Client: The target is a DUF6046 domain-containing protein from Bacteroidales.

Target sequence: MDAVDRTNALIFADAIRHIFGINTPIYIPWGKNVPYEAGEFSNIQFVPEETILEELPTSEFGTNVFGAIMLEGGEYNMYDHDGSLVKKRFGDYTLPYSCIASFTRESNITKTEVLGSTGTVKEIYGKGDWQITIRGIAFNRRNGEKTTAHEQISTLSKWANVCDSIGVKSSMFRSKEIYNIVIETFSVQPIIGQWDAIPFQIDAISDEPIELYLP

Starting nanobody: QVQLQESGGGLVQPGGSLRLSCAASGLDFDLFDMGWFRQAPGKEREFVAMIEVFDGDTDYADSVKGRFTISRDNGKNTVYLQMDSLKPEDTAVYYCAASNTLVRGKRPPSYYQSWGQGTQVTVSS

Predicted starting complex, target first:
């Protein structure tokens, strides 16, 4: 049900790369023991699915991974039209299969000077939250279900107004131990003349407690 | 190419009313939040009002709340600003703006990507 064949995954990844100007590699997970194929498109690579878990390169612009993302349903806090805080019930919502997620995290480093020496002692006191960018394209069909692109954008806009921690299910998020996110912004980049294909972007941060590491 | 064209400005006496219109073209109007800003001579552009695309929720600057009303007609690709009980301090060039960022709290001009050329409103006795 959630599978996207290799050809469609490549086409969607290339479309998003072009629309959003992505210049770093996009990784498309592909089942176990399937030989790599050299990508026909610049900077798009098929990788074994297990590679998501361990060794994708990190860049200052994040590591771009193609895959399915589901926002978990529940009751969430959000502001109503009059500014009051209310709880609203949301159902599980799977994003269009074409989504690409980018993950970036900065390390928190504390420098301690040692008097009478020529250097400093550096301590890594923890890692910051993940910065997450999700890019996709809404079509007049979502994952086999007929729905308009505009309805999908309207639904995502409501999710973006949640002022709460949202559960997320995705193998690429789970590989980074990300189970919850807070959505910071949501935007569209409409293609003039193509109102039935609406590119969109979600910017979020991970909602994980920061653990103290005692060396 | 997105184009926003304001109209309806002019000279009015204090306490009077004006209705500004902003016709939009070259965009899918059903995907954009719309706003009005104003700029008096020698001052920075300031937020006046905005209206959300999907739920129609509105937000107003404190200085105009209760006197100005923003509305939109998606069938005509037009946003309106009804200005009542006008004061001399409302004198400014009024700009229509459109935002593809679909979150709440869009008062800073940096949230808006498309702008009209402005229409002059002058409130003078």
């Amino acid at each position: 049900m959630d599978a996207v064949d290799r050809t469609n995954a490549l086409i969607f990844a290339d479309a998003i790369r072009h629309i959003f100007g992505i210049n770093t590699p996009i990784y498309i997970p592909w089942g176990k023991n399937v030989p790599y194929e050299a990508g026909e498109f610049s900077n798009i690579q098929f990788v074994p699915e297990e590679t998501i878990l361990e060794e994708l390169p990190t860049s200052e612009f994040g590591t771009n991974v193609f895959g399915a993302i589901m926002l978990e349903g529940g009751e969430y806090n959000m502001y109503d039209h009059d500014g009051s805080l209310v709880k609203k019930r949301f159902g599980d919502y799977t994003l269009p299969y074409s989504c690409i997620a980018s993950f970036t995290r900065e390390s928190n480093i504390t420098k301690t000077e040692v008097l009478g020496s020529t250097g400093t002692v550096k301590e890594i006191y923890g890692k910051g939250d993940w910065q997450i960018t999700i890019r996709g394209i809404a079509f007049n069909r979502r994952n086999g279900e007929k729905t308009t692109a505009h309805e999908q954008i309207s639904t995502l806009s409501k999710w973006a107004n949640v002022c709460d921690s949202i559960g997320v299910k995705s193998s690429m998020f789970r590989s980074k131990e990300i189970y919850n996110i807070v959505i910071e912004t949501f935007s569209v980049q409409p293609i003039i003349g193509q109102w039935d294909a609406i590119p969109f972007q979600i910017d979020a941060i991970s909602d994980e407690p920061i653990e103290l590491y005692l060396p | 190419q997105v184009q926003l064209q304001e109209s309806g400005g002019g000279l009015v006496q204090p306490g009077g009313s004006l209705r500004l219109s902003c016709a939009a073209s070259g965009l899918d109007f059903d995907l954009f939040d719309m706003g009005w800003f104003r700029q008096a001579p020698g001052k920075e552009r300031e937020f006046v009002a905005m209206i959300e695309v999907f739920d129609g929720d509105t937000d107003y600057a404190d200085s105009v709340k209760g006197r100005f009303t923003i509305s939109r007609d998606n069938g005509k690709n037009t946003v309106y600003l009804q200005m009542d009980s006008l004061k001399p301090e409302d004198t400014a060039v009024y700009y229509c703006a459109a935002s593809n960022t679909l979150v709440r709290g869009k008062r800073p001009p940096s949230y808006y990507q498309s702008w009209g050329q402005g229409t002059q409103v002058t409130v003078s006795s």

Consultant: All structures and binding effects here are predicted, and none is measured.

Client: Numbering each chain sequentially, what does F29S+T101I do to the nanobody?

Consultant: It scores far below the starting design, which remains the current lead. F29 in CDR1 has no lasting target contact, and T101 in CDR3 only grazes the target's F186 and S187. Yet the mutant cannot be placed reliably, which those contacts don't explain. Perhaps F29's ring supports its own loop.

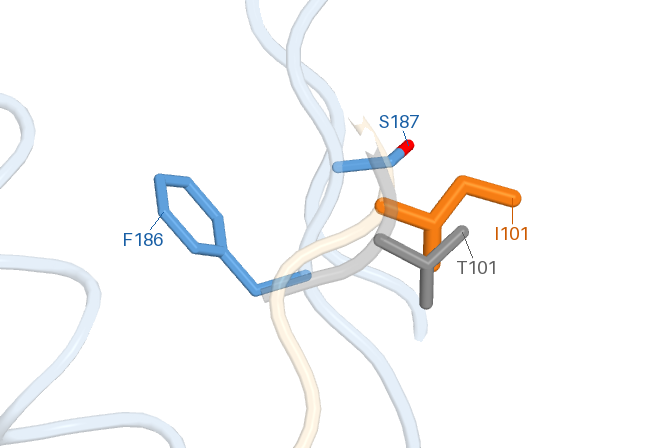
T101I, overlaid on the starting pose near target F186 and S187, with the old side chain gray, the new one orange and target residues blue. Throughout, dashed lines are the polar contacts of just the one model drawn; only those that persist from model to model count as bonds in the text.

Client: What about L102G+V103N in CDR3?

Consultant: It underperforms badly in silico. In the lead, L102 pairs backbone to backbone with the target's F186 and rests against F186 and V188, while V103 touches target T185. The mutant has no dependable pose. Glycine removes a greasy side chain and adds flexibility, which could loosen that pairing, though polar N103 may contribute.

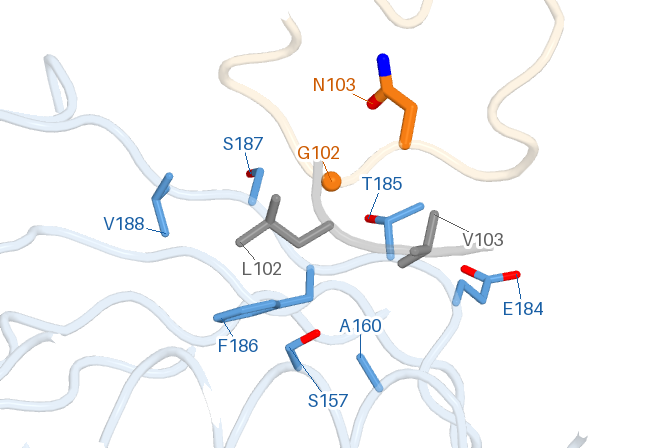
L102G+V103N, overlaid on the starting pose beside target T185, F186 and V188.

Client: And D28M+T101I?

Consultant: This design scores above the start and becomes the current lead, so both mutations carry forward. In CDR1, D28 hydrogen-bonds to the target's H150 and touches W195. Methionine gives up that bond but lies against I192 and W195, a hydrophobic patch that plausibly suits it better than a charge. I101 only brushes target T185, F186 and S187.

Elsewhere, the binder's D30 backbone now bonds to H150, F54 reaches H150, and R104 bonds to the backbone of target Y79. Neither mutation gets sole credit, but T101I is evidently tolerable, casting suspicion on F29S earlier.

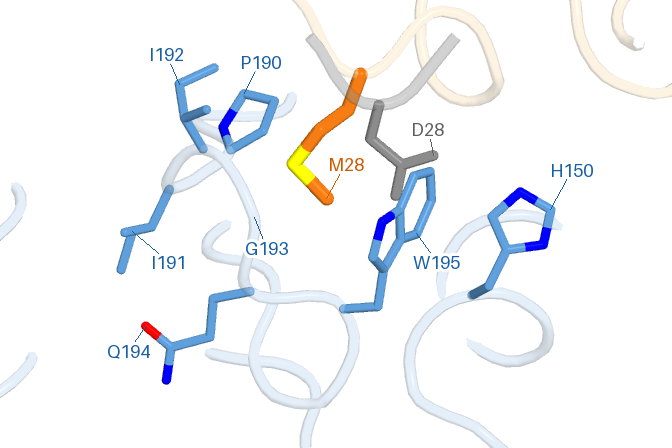
D28M beside target H150, I192 and W195.

Client: How does D30I+L31W in CDR1 fare?

Consultant: It is computed to be strongly unfavorable. Besides its backbone bond to H150, the lead's D30 touches target W195, and L31 nestles among the target's H150, P190, W195 and I198. No trustworthy pose emerges for the mutant. Tryptophan may overfill leucine's space, or branched I30 may disturb the backbone.

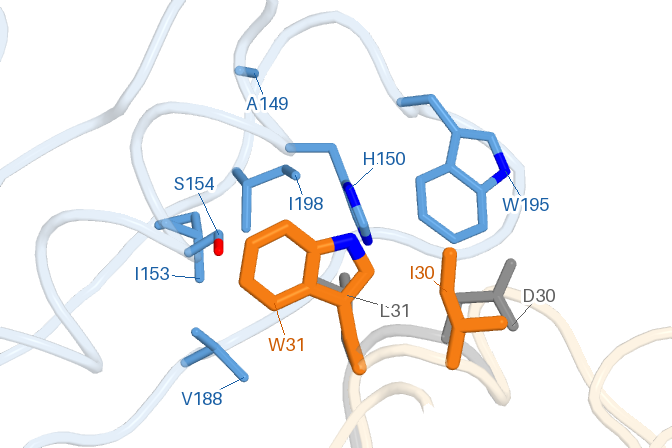
D30I+L31W, overlaid on the lead's pose near target H150, W195 and I198.

Client: What happens with L31I+F54Y?

Consultant: The design scores far below the lead. Its placement is uncertain, so neither L31's contacts nor those of F54 can be counted on. F54, in CDR2, lies along a target helix at H150, I153, S154 and S157. Isoleucine branches closer to the backbone than leucine, and tyrosine adds a hydroxyl, so either could spoil a close fit.

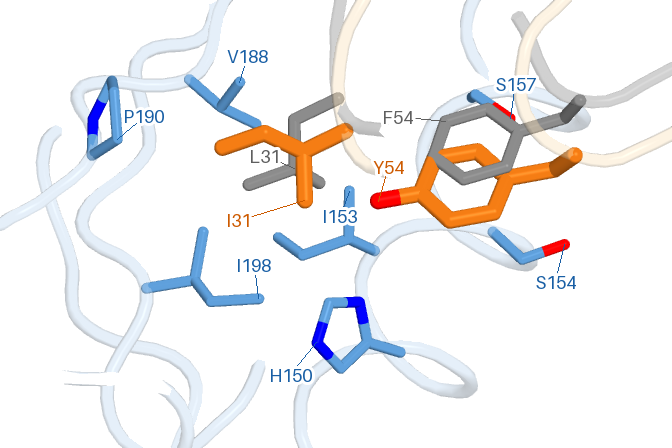
L31I+F54Y with target H150, I153, S157, P190 and I198.

Client: And L31V+E52Y?

Consultant: It underperforms the lead by a wide margin in silico. Where L31 sits snugly, the shorter valine only skims the target's H150, V188, P190 and I198. In CDR2, E52 grazes target N161, whereas Y52 finds no regular partner. The binder's M28 picks up I198, apparently without compensating. With larger, reshaped and smaller replacements all in losing pairs, I infer that leucine's shape matters.

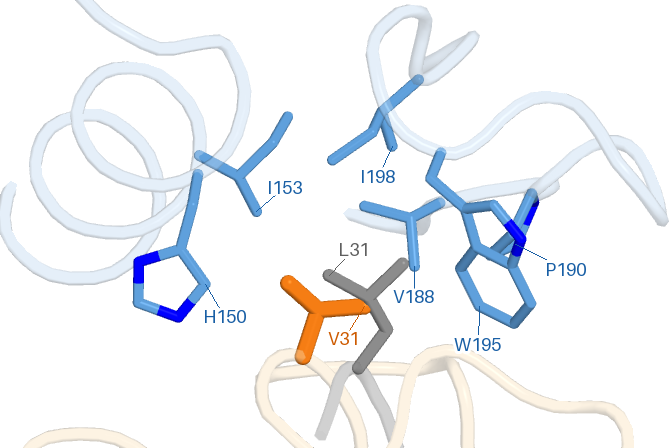
L31V among target H150, V188, P190 and I198.

Client: What does D30E+F32L give?

Consultant: It is computed to be much less favorable than the lead. D30 sits by the target's H150 and W195, and its CDR1 neighbor F32 leans on P190, but the mutant's position is unresolved. Aromatic rings stack well on proline, and leucine lacks that flat face. The longer glutamate could also unsettle the loop.

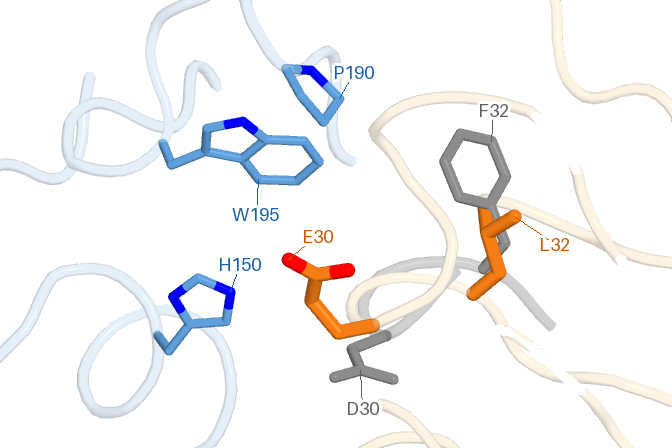
D30E+F32L near target H150, P190 and W195.

Client: How about F54D+D57Q in CDR2?

Consultant: This pair scores well below the lead, by a large margin. The lead's F54 covers the target helix and D57 touches target H81, while the mutant settles nowhere convincingly. A small, charged aspartate seems a poor cover for hydrophobic I153, although D57Q may share the cost.

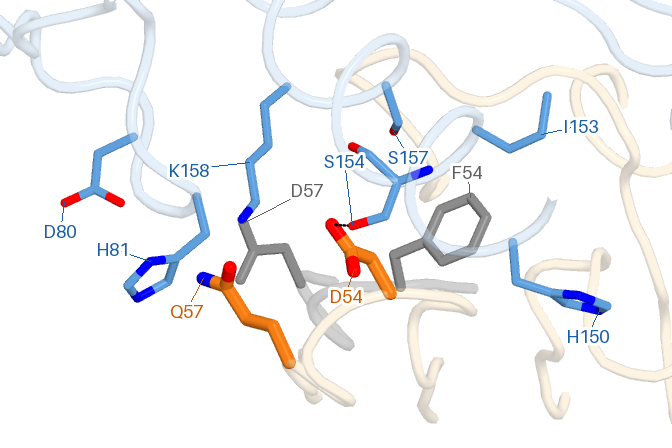
F54D+D57Q with target H81, I153, S154 and S157.

Client: And M28W+N100M?

Consultant: In silico, it underperforms severely. In the lead, N100 in CDR3 rests on the target's V188 and hydrogen-bonds to its backbone through both main chain and side chain. The mutant yields no reliable arrangement. Methionine cannot make that side-chain bond, and a rigid tryptophan may fit target I192 and W195 less readily than flexible M28.

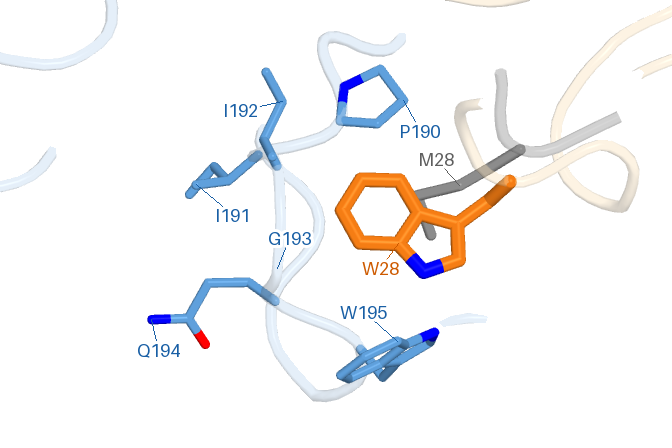
M28W beside target P190, I192 and W195.

Client: What comes of G26N+Y111H?

Consultant: It scores about level with the lead, which stays in place. Position 26 in CDR1 only brushes target I192 as either residue, and position 111 in CDR3 makes no persistent target contact either way. The binder's D57 loses its touch on H81, suggesting that this contact matters little.

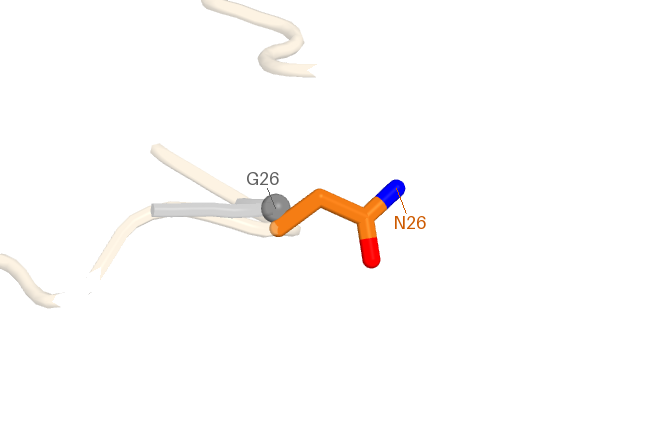
G26N, with no target residue close enough to be drawn.

Client: What about F54N+D55N?

Consultant: The pair is computed to be highly unfavorable. In the lead, D55 in CDR2 forms a salt bridge with the target's K158, next to F54's footing on the helix. The mutant's binding mode is unclear. These asparagines remove both the charge and the aromatic surface, and either loss could be responsible.

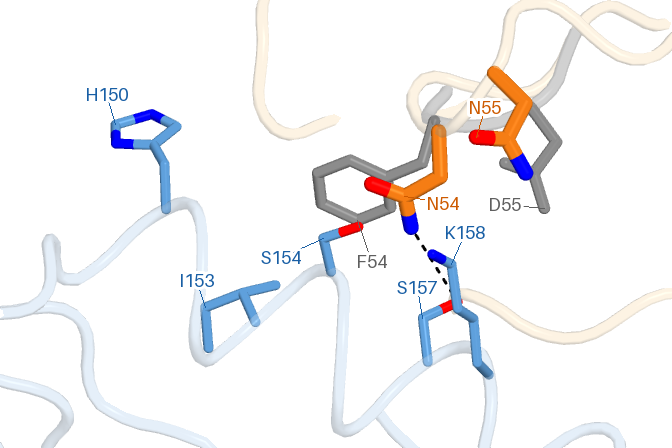
F54N+D55N near target H150, I153, S157 and K158.

Client: And F32M+R104S?

Consultant: It falls far below the lead in the predictions. M32 doesn't keep F32's contact with target P190. In CDR3, R104 lies against the target's H81 and hydrogen-bonds to the backbone of Y79, D80 and H81, whereas short S104 offers only a backbone bond to target N161. The binder's N100 also stops resting on V188. Arginine's reach and phenylalanine's ring may both be missed.

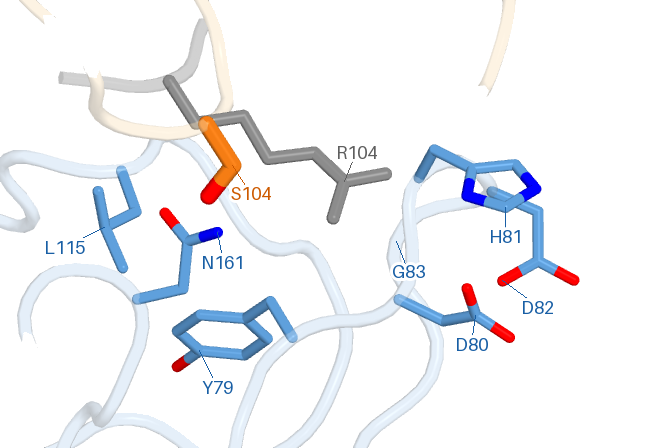
R104S with target Y79, D80, H81 and N161.

Client: How does V103T+G105F in CDR3 compare?

Consultant: It outperforms the current lead in silico and replaces it, keeping both mutations. V103 touches the target's T185, while the similarly sized threonine hydrogen-bonds to the backbone of F186. G105 has no steady partner, but F105 lays its ring against target Y79. The binder's R104 loses its bond to Y79's backbone. The new polar and aromatic contacts plausibly outweigh that, though their shares can't be separated.

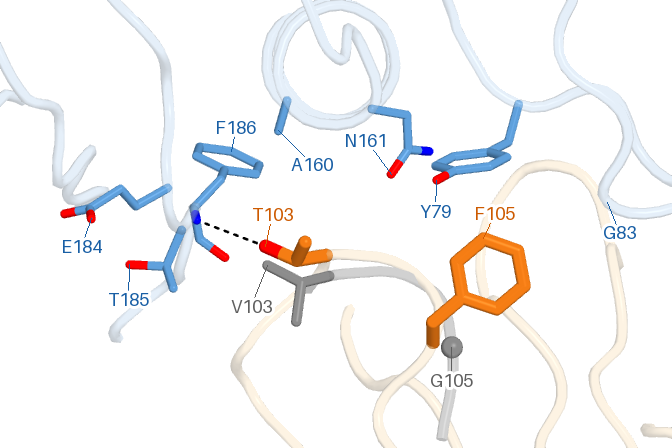
V103T+G105F near target Y79, T185 and F186.

Client: What does F32R+F105V do?

Consultant: It scores far below the new lead. R32 only grazes the target's P190, and V105 loses F105's hold on Y79. The binder also sheds the contacts of M28 with I192 and L31 with W195, along with R104's bond to the H81 backbone. Removing both rings seems to loosen the interface broadly.

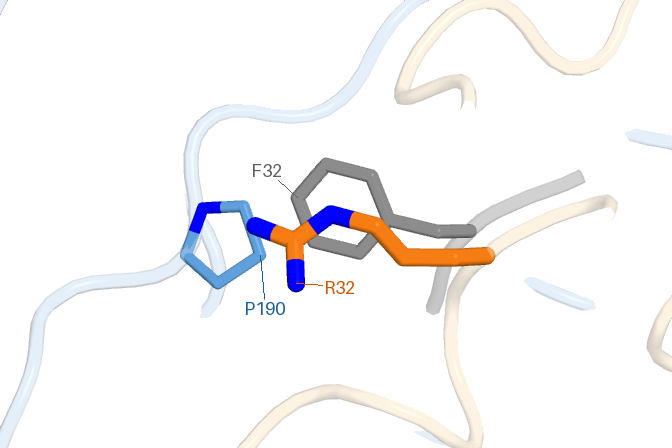
F32R beside target P190.

Client: And F54Y+N100G?

Consultant: It is computed to be far less favorable than the lead. F54's contacts with the target helix and N100's bonds to V188 give way to an uncertain pose. Glycine lacks asparagine's bonding side chain and may slacken the loop. Tyrosine at 54 appears in another losing pair, which is suggestive but doesn't isolate it.

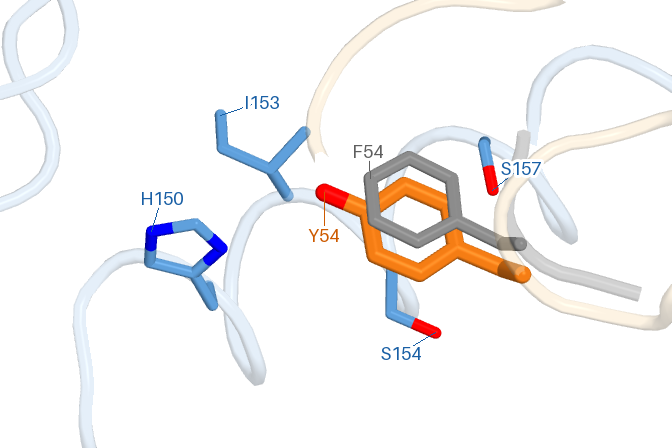
F54Y against target H150, I153, S154 and S157.

Client: Which design is best overall?

Consultant: The one carrying D28M+T101I+V103T+G105F. It scores far above the start, and its interface is predicted with confidence.

Final nanobody: QVQLQESGGGLVQPGGSLRLSCAASGLMFDLFDMGWFRQAPGKEREFVAMIEVFDGDTDYADSVKGRFTISRDNGKNTVYLQMDSLKPEDTAVYYCAASNILTRFKRPPSYYQSWGQGTQVTVSS

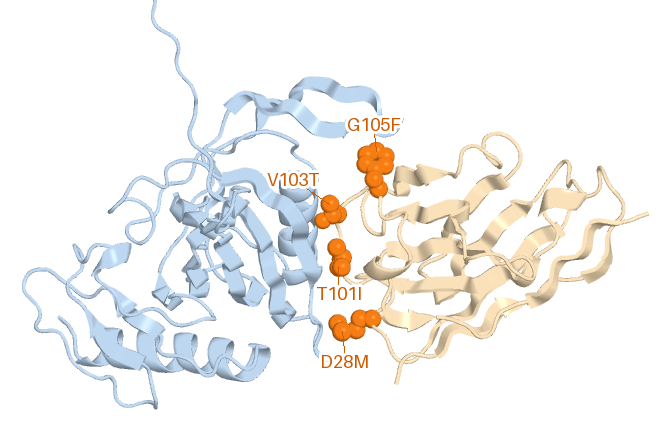
The whole final complex, with the target pale blue, the binder pale orange and side chains that differ from the start as orange spheres.

Client: What does this target want from a binder?

Consultant: The predictions favor hydrophobic cover for the target's P190, I192, W195 and I198, supplied in CDR1 by flexible M28, a leucine at 31 and an aromatic F32, with D30's backbone bonding to H150. In CDR2, they favor phenylalanine at 54 against the helix around I153, and an acidic residue at 55 facing K158.

In CDR3, they favor hydrogen bonds to the target strand at F186 and V188, made by N100, L102 and T103, with I101 resting on T185. Long R104 reaches the backbone of target D80 and H81, and aromatic F105 meets Y79.

Because mutations come in pairs, individual roles remain inferences. Still, the predictions argue against reshaping L31, replacing F32 or F54, shortening R104, putting glycine at 100 or 102, or assuming that a residue such as F29 is expendable because it misses the target.